The starting design is an antibody Fv against a target annotated as dinitrogenase iron-molybdenum cofactor, from an unclassified Methanoregula.

Target sequence: MKICITARGKTLDSAFERHFARTPFFIFYDTETRKSEAILNGFVISDTRIGQNAVRLLKNNGLDAVITGEIGENARALLTGANIALHLFSDTGTIRQVISEYLKSQEQNALSGTARPT

Starting design: VH: QVQLVQSGAEVKKPGASVKVSCKASGYTSTLATDNWMRQAPGQGLEWMGWIFHLTVGATYADKFQGRVTFTLDTSISTAYMELSRLRSDDTAVYYCARFNFRLDEPDLGKWGQGTLVTVSS VL: DVVMTQSPLSLPVTLGQPASISCRSSQSVGDETGVNFLHWYLQKPGQSPQLLIYLGSEKAWGVPDRFSGSGSGTDFTLKISRVEAEDVGVYYCMQMLHPPFTFGQGTKLEIK

Structure prediction before any mutation:
Amino acid sequence: MKICITARGKTLDSAFERHFARTPFFIFYDTETRKSEAILNGFVISDTRIGQNAVRLLKNNGLDAVITGEIGENARALLTGANIALHLFSDTGTIRQVISEYLKSQEQNALSGTARPT
Amino acid sequence: QVQLVQSGAEVKKPGASVKVSCKASGYTSTLATDNWMRQAPGQGLEWMGWIFHLTVGATYADKFQGRVTFTLDTSISTAYMELSRLRSDDTAVYYCARFNFRLDEPDLGKWGQGTLVTVSS
Amino acid sequence: DVVMTQSPLSLPVTLGQPASISCRSSQSVGDETGVNFLHWYLQKPGQSPQLLIYLGSEKAWGVPDRFSGSGSGTDFTLKISRVEAEDVGVYYCMQMLHPPFTFGQGTKLEIK
């Protein structure tokens, strides 16, 4: 699956950025191949529809989930409409650490969360 | 490797318009902008604006607002710059440059070869 | 408009010696997260410009290790550790944070 993490730099050793729409970088990470790609958030410097265009970017690149710290209600609604899962991370750390914590939480949810409310 | 190939040199009279094309051979991406710059003879570089591939939205420097139009034809990987109401101080080499937001790609910051536009009375 | 001021404007250098070019902006070109939207280009004689350094310090694809960029905010430096004959041309800094995006005046590097 492909996930997006909001970041302050272009590597997995960069700091996590908690702001979704105004993040300077998006890190795209493929959980199967373990490859990453750095994307400059060009919308911050060129357009007034920053959050809307960020979600459009993620949808057009086939992202399954985004990990960020804060997101406006309009952008959150757009992610839901695009079938992109939202994971809020409230701590600090490197992108590598954030990915590790996310994947650990997804494994734990898969093992215990197979029980759905009926 | 990506190449940006521009249309040939043009000679225009004051008051006319010019349309410069910029065709990308190779990789195309919705995560890119095409920037337009010009360089008057013996002078430095001047940014005219850009067009964002994802939105097909253009931004123009205030100096050119109302005289310049950027368009993009993705079916042939070609960007266009049209400058109207030409005057003699528009004589310059006009460049397109692609800025790819995918920072790990080799076509980051590629420029076309330039198009000389001469405006003479 | 953000004014980009380069120094020196003319830079004669002996082959194999270091070179340094300064670029100063009238406003910060670093955003609130510390990312610097400052790029360096080289225009070799008779050629279009080519990207050397982006975001203040990142080398573009295929750029030799002798090139480095540093600085933040309003003050940036391009360094060449050992000048080679192929390094001749005009060097420009460009800011891409505040539209209209603007270039420095250029620094002409020559072998003396």

All structures and binding effects here are computed, not measured. Numbering runs sequentially along each chain; binder residues are marked heavy or light, and the rest belong to the target.

In CDR-H3, heavy Phe101 and heavy Leu103 form backbone hydrogen bonds with target Leu40 and Ala38, while heavy Arg102 makes a salt bridge with Glu37. On one side, heavy Leu31 and heavy Leu54 rest against the helix bearing Leu57. On the other, the light chain covers Pro24, Phe25, Leu40 and Ile45, and holds Lys10 through light Tyr54 and light Glu58.

Is a mutant with heavy Phe52 to Trp, heavy Leu54 to Val, heavy Phe101 to Met and heavy Leu103 to Ile worth pursuing?

Result: No, it is predicted to bind far worse. All four original side chains lie against hydrophobic target residues, so reshaping them together may spoil the fit. No reliable bound structure emerges to show which matters most.

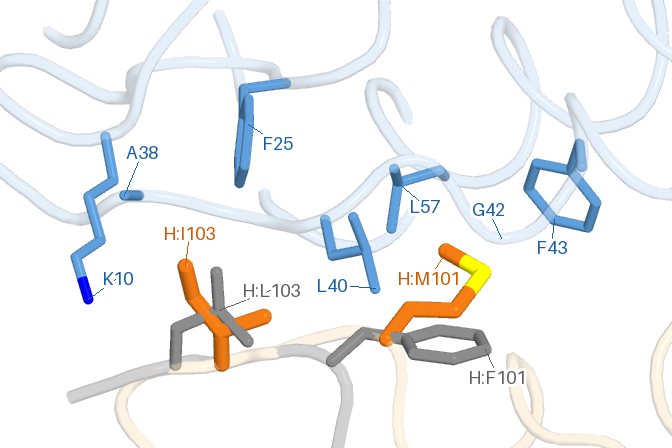
Heavy Phe101 to Met and heavy Leu103 to Ile, old side chains gray and new orange, with target Phe25, Ala38 and Leu40 in blue. The close-ups each come from a single predicted structure, whose polar contacts are dashed; some don't hold up in repeat predictions, and the text doesn't count them.

Do heavy Phe101 to Met, heavy Asp104 to Ser, light Thr33 to Ala and light His98 to Gln favour binding or disfavour it?

Result: They favour it in the prediction, and all four are carried forward. The binder shifts, and flexible heavy Met101 reaches Ile39, Phe43 and Val44 while keeping the backbone bond to Leu40. Heavy Ser104 hydrogen-bonds to Glu37, plausibly relieving repulsion between two acids. Light Ala33 adds contact with Arg8, while light Gln98 has no steady partner. The credit cannot be divided among them.

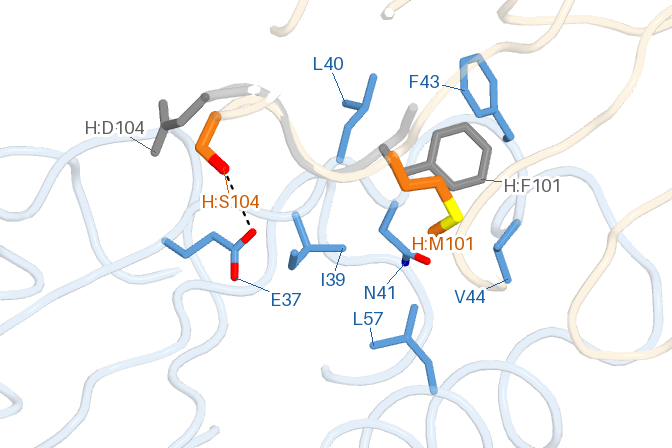
Heavy Phe101 to Met and heavy Asp104 to Ser, with target Glu37, Ile39, Phe43 and Val44.

If the best design so far acquires heavy Thr55 to Asn and heavy Ser104 to Asn, which way does binding move?

Result: Downward, as modelled, so neither is kept. Heavy Asn55 trades packing against Arg56 for a hydrogen bond to Asn53. Heavy Asn104 loses the bond to Glu37, perhaps because the longer amide fits less well than a small hydroxyl.

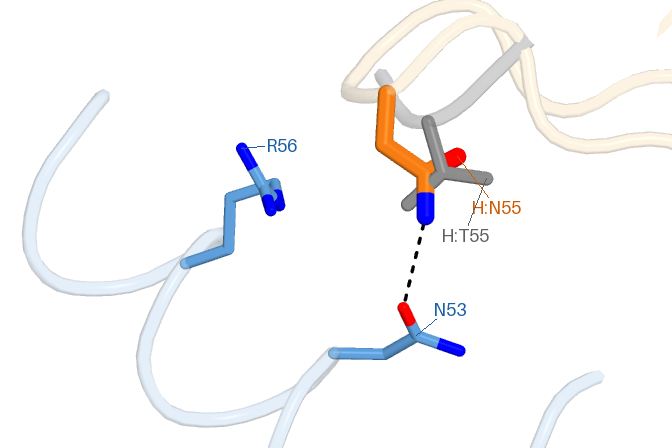
Heavy Thr55 to Asn, with target Asn53 and Arg56.

What is the expected affinity change for heavy His53 to Leu with heavy Gly57 to Glu?

Result: A predicted increase, and both are kept. Heavy Gly57 has no steady contact, whereas the glutamate forms a salt bridge with Arg56. Charge pairing is a plausible cause, though heavy position 53, off the target before and after, could contribute indirectly.

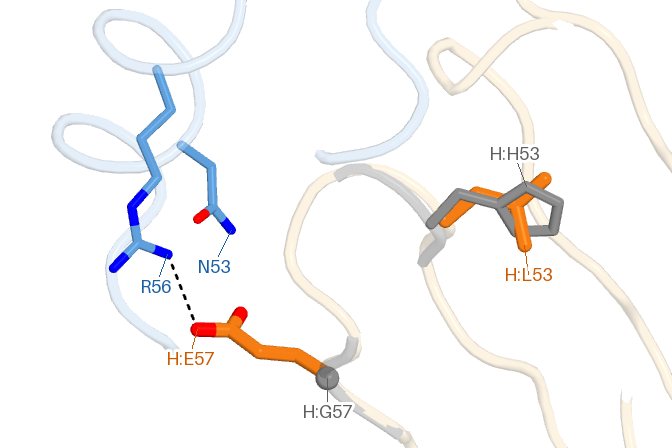
Heavy Gly57 to Glu and heavy His53 to Leu, with target Asn53 and Arg56.

Do light Lys59 to Arg and light Pro99 to Arg help or hurt?

Result: They help predicted binding, and both join the best design so far. Light Pro99 leans on Ile45, while the long, positive arginine reaches Asp47 to form a salt bridge. That seems the likelier source of the gain, since light position 59 has no lasting contact in either form.

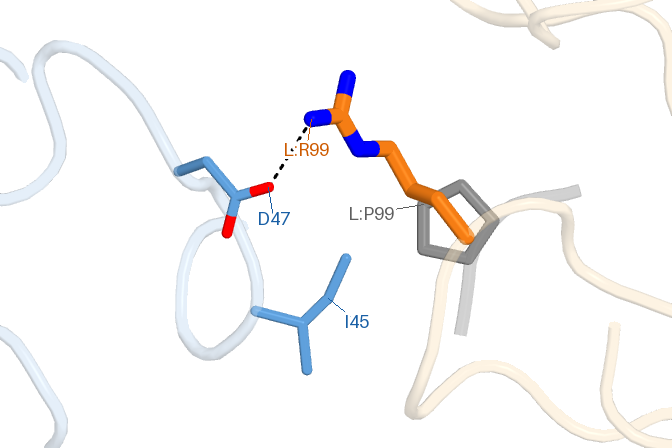
Light Pro99 to Arg, with target Ile45 and Asp47.

What happens to binding with light Glu58 to Asn and light Met96 to Thr?

Result: It is predicted to fall, and the mutant is set aside. The salt bridge to Lys10 becomes a hydrogen bond from a neutral amide, probably a weaker attraction. Light Thr96 loses a glancing contact with Ile45, and the bridge from light Arg99 to Asp47 also goes.

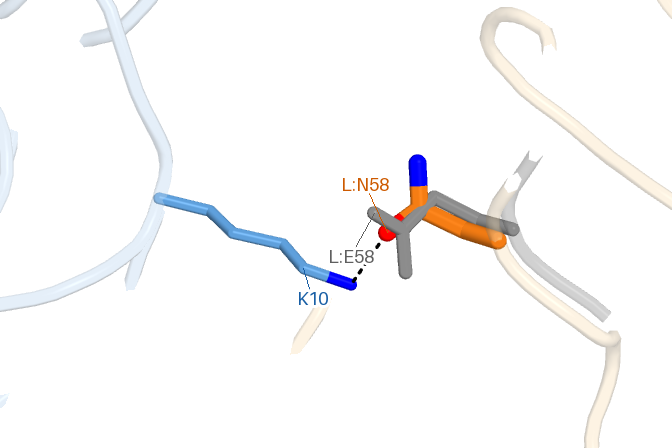
Light Glu58 to Asn, with target Lys10.

Is light Leu97 to Ile with light Arg99 to Gly worth pursuing?

Result: No, computed binding is far worse. Light Ile97 only grazes Ile45, where leucine sits snugly, and glycine has no side chain to offer Asp47. Glycine may also loosen CDR-L3.

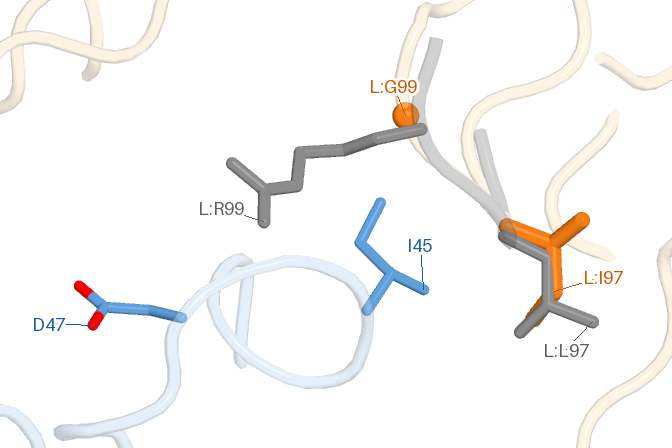
Light Arg99 to Gly and light Leu97 to Ile, with target Ile45 and Asp47.

Do heavy Leu31 to Lys, heavy Met101 to Phe, light Glu32 to Gln and light Gln98 to Met favour binding or disfavour it?

Result: They strongly disfavour predicted binding and are dropped. Heavy Lys31 loses Ile39 and brings a charge to a hydrophobic spot, while heavy Leu54 comes away from Leu57 and Asn60. Heavy Phe101 keeps its backbone bond but also loses Ile39. Both light positions are marginal contacts, so the heavy replacements are the likelier cause.

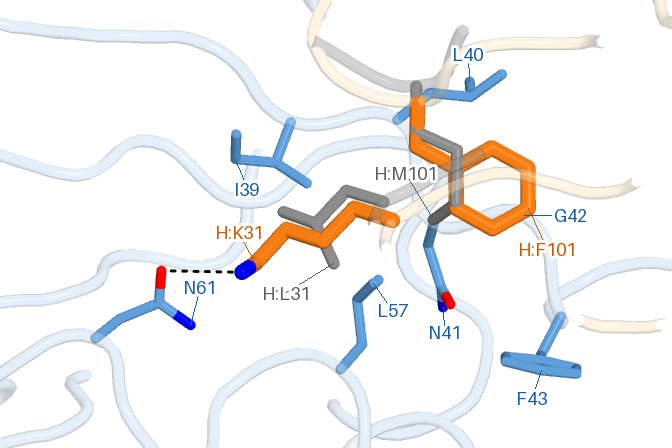
Heavy Met101 to Phe and heavy Leu31 to Lys, with target Ile39, Leu40 and Leu57.

Suppose the best design so far takes heavy Thr30 to Ser, heavy Arg102 to Lys, light Tyr54 to Asn and light Phe101 to Leu. Where does binding go?

Result: Downward in the prediction, so none is kept. Heavy Lys102 stays positive yet loses both the Glu37 salt bridge and a hydrogen bond to Asn61, suggesting that arginine's reach and forked tip matter. The smaller light residues lose Lys10 and Ile45, respectively, and heavy Ser30 loses a faint contact with Asn60, so the cost may be shared.

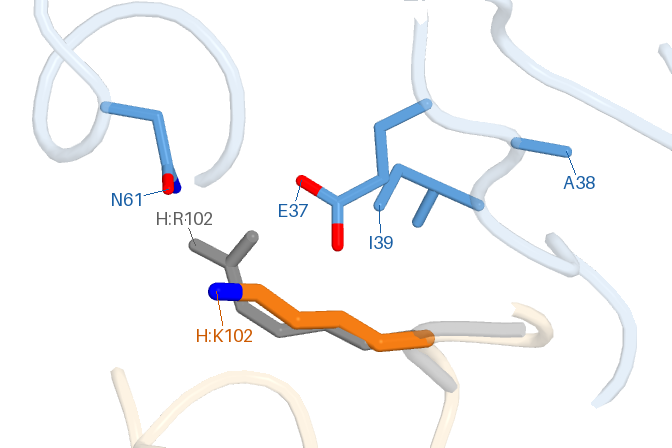
Heavy Arg102 to Lys, with target Glu37, Ile39 and Asn61.

What affinity change is expected from heavy Arg102 to Ser, light Asp31 to Pro, light Phe37 to Tyr and light Leu55 to Phe?

Result: A large predicted decrease, and the mutant is discarded. It settles into no dependable position, so any explanation is tentative. Serine cannot replace the salt bridge to Glu37, and the light replacements may disturb packing around Pro24, Phe25 and Leu40.

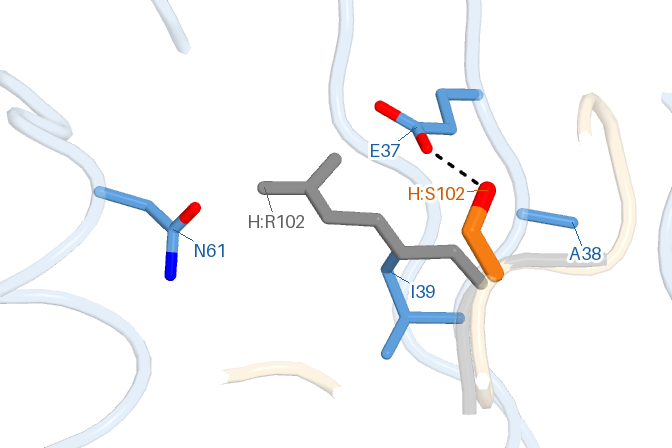
Heavy Arg102 to Ser, with target Glu37, Ile39 and Asn61.

Does pairing heavy Leu54 to Ile with heavy Thr55 to Asn help or hurt?

Result: It hurts modelled binding badly, and neither is kept. Local contacts do not explain this: heavy Ile54 still meets Arg56, Leu57 and Asn60, and heavy Asn55 adds a hydrogen bond to Asn53. Farther off, light Phe37 loses Leu40 and light Arg99 loses Asp47.

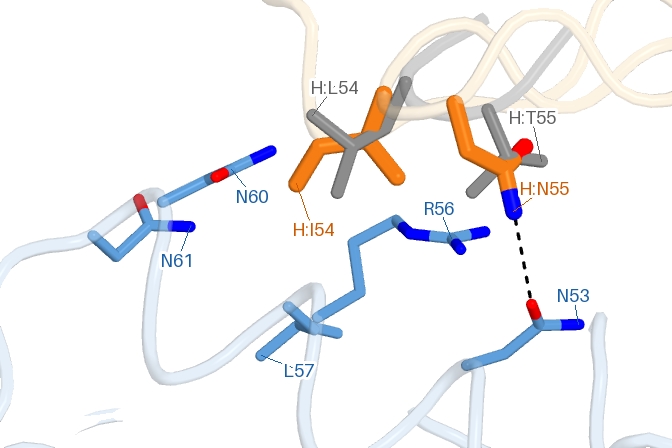
Heavy Leu54 to Ile and heavy Thr55 to Asn, with target Asn53, Arg56, Leu57 and Asn60.

What happens to binding with heavy Leu31 to Ala and light Glu58 to Asn?

Result: It is predicted to drop sharply, and both are rejected. Alanine is too short to span Ile39 and Leu57, and Lys10 again gets a hydrogen bond in place of a salt bridge. The earlier mutant carrying light Asn58 suffers less, which hints at a cost from heavy Ala31 without isolating it.

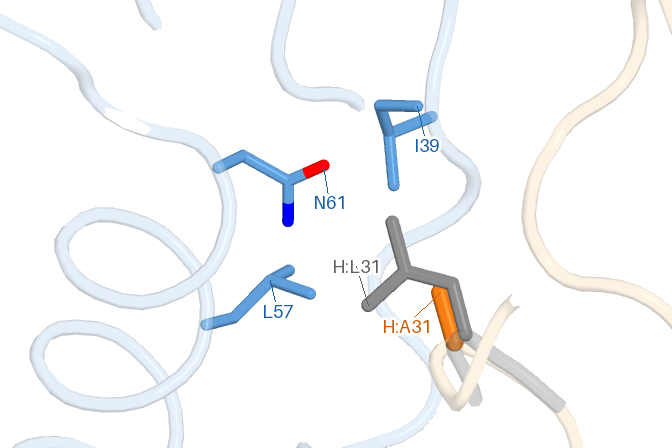
Heavy Leu31 to Ala, with target Ile39, Leu57 and Asn61.

Is a mutant with heavy Leu31 to Val, heavy Trp50 to Arg, light Glu32 to Leu and light Leu97 to Met worth pursuing?

Result: No, it is expected to bind worse. Heavy Val31 keeps Leu57 but, like lysine and alanine there, misses Ile39. Heavy Arg50 exchanges packing against Phe43 for a hydrogen bond to the Gly42 backbone, light Met97 merely brushes Ile45, and light Leu32 stays peripheral. Thinner hydrophobic contact is a plausible common thread.

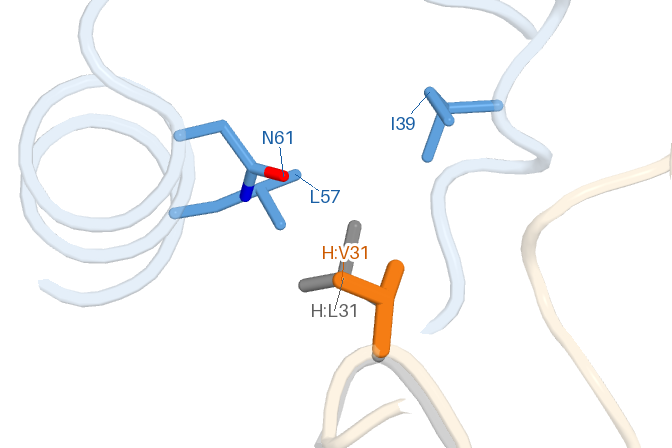
Heavy Leu31 to Val, with target Ile39, Leu57 and Asn61.

Do light Tyr54 to Lys and light Arg99 to Asn favour binding or disfavour it?

Result: They greatly disfavour computed binding and are not kept. Light Lys54 loses the hydrogen bond to Lys10 and may repel that like charge. Light Asn99, shorter than arginine and neutral, gives up Asp47 and only skims Ser46.

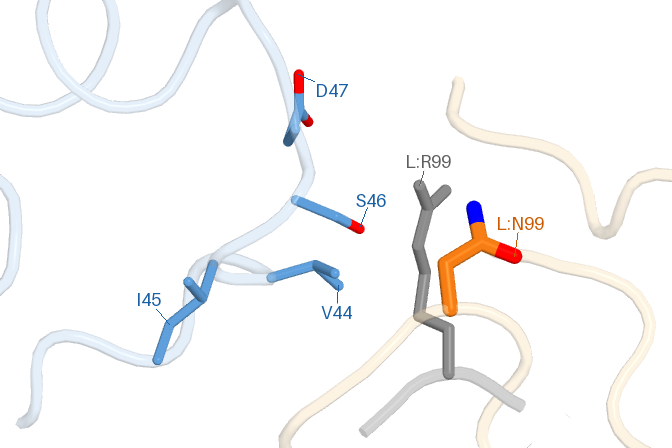
Light Arg99 to Asn, with target Ile45, Ser46 and Asp47.

If the best design so far acquires heavy Phe52 to Tyr and light Glu32 to Asn, which way does binding move?

Result: Upward, as modelled, and both are carried forward. The ring at heavy position 52 moves from Phe43 to Val44, light Phe101 picks up Phe43, and the heavy Leu54 backbone bonds to Arg56. Light Asn32 gives up only a faint contact with His19. The bridge from light Arg99 to Asp47 disappears too, so it is apparently dispensable in this arrangement.

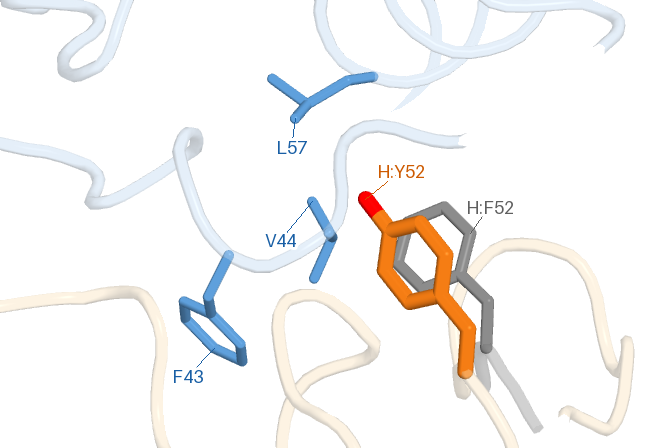
Heavy Phe52 to Tyr, with target Phe43, Val44 and Leu57.

What is the expected affinity change for heavy Met101 to Leu with light Asp31 to Phe?

Result: A large predicted decrease, so neither is kept. Heavy Leu101 holds Leu40 but loses Ile39, Phe43 and Val44, and heavy Thr33 and heavy Trp50 also lose Phe43. Light Phe31 gains packing against Arg22, Pro24 and Val44, yet does not rescue the mutant. Unbranched methionine may simply fit this central site better.

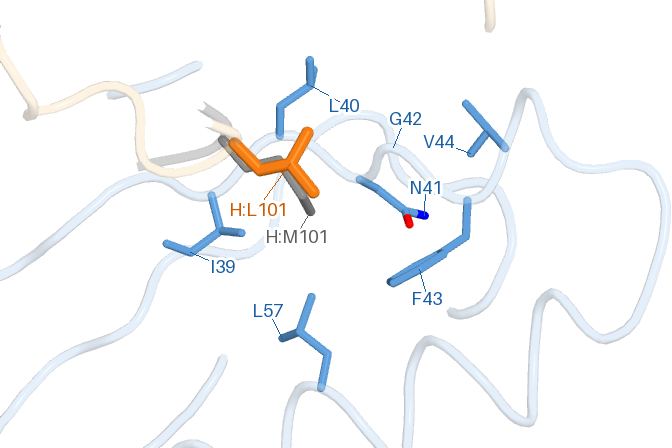
Heavy Met101 to Leu, with target Ile39, Leu40, Phe43 and Val44.

Do heavy Thr30 to Asn and light Leu55 to Met help or hurt?

Result: Neither; predicted binding is about the same, and the best design so far stands. Each new side chain seems to do the old one's job: heavy Asn30 still hydrogen-bonds to Asn60, and light Met55 still covers Phe25 and Leu40.

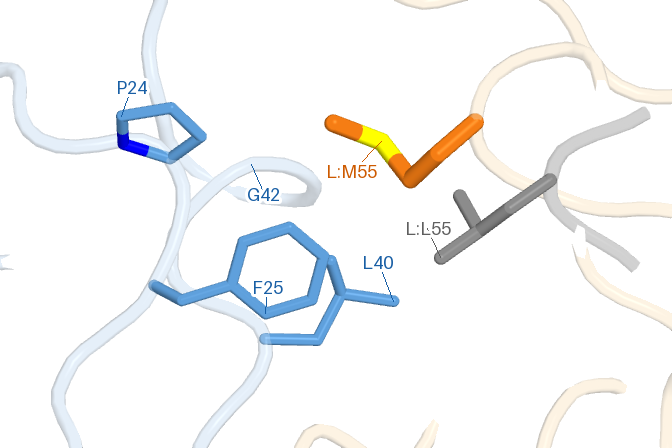
Light Leu55 to Met, with target Phe25 and Leu40.

The best design overall is the mutant that adds heavy Tyr52 and light Asn32. It inherits heavy Leu53, heavy Glu57, heavy Met101 and heavy Ser104, along with light Ala33, light Arg59, light Gln98 and light Arg99. It is predicted to bind far better than the start, with a confidently modelled interface.

Final design: VH: QVQLVQSGAEVKKPGASVKVSCKASGYTSTLATDNWMRQAPGQGLEWMGWIYLLTVEATYADKFQGRVTFTLDTSISTAYMELSRLRSDDTAVYYCARFNMRLSEPDLGKWGQGTLVTVSS VL: DVVMTQSPLSLPVTLGQPASISCRSSQSVGDNAGVNFLHWYLQKPGQSPQLLIYLGSERAWGVPDRFSGSGSGTDFTLKISRVEAEDVGVYYCMQMLQRPFTFGQGTKLEIK

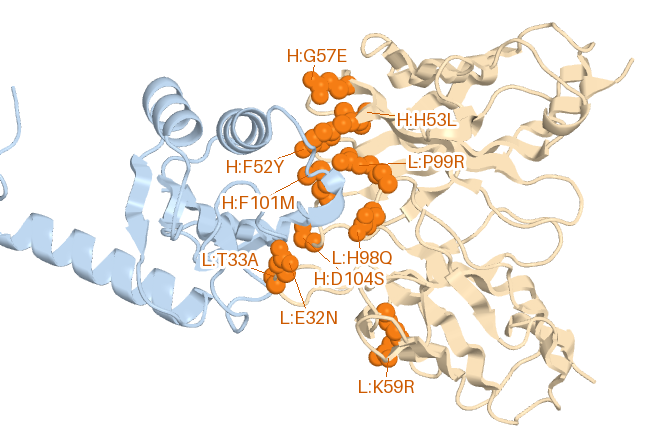
The final complex, with the target pale blue, the binder pale orange and side chains that differ from the start as orange spheres.

For this target, the predictions favour a CDR-H3 that pairs its backbone with Ala38 and Leu40, with flexible methionine at heavy 101 spanning Ile39, Leu40, Phe43 and Val44, and leucine at heavy 103 against Phe25. Beside Glu37, they favour arginine at heavy 102 and a small, neutral hydrogen-bonding residue at heavy 104.

Around that core, they favour leucines at heavy 31 and heavy 54 against Leu57, and aromatic rings around Phe43 and Val44 at heavy 50, heavy 52, light 37 and light 101. Light 55 accepts leucine or methionine. At the rim, they favour light Tyr54 and light Glu58 for Lys10, plus heavy Glu57 and light Arg99, whose partners vary and end up as Arg49 and the Ile45 backbone.

Because replacements always come in groups, each preference is an inference. With that caution, the predictions argue against shortening or charging heavy Leu31, replacing heavy Arg102 or light Arg99, weakening the contacts to Lys10, or assuming that similar hydrophobic side chains are interchangeable in the core.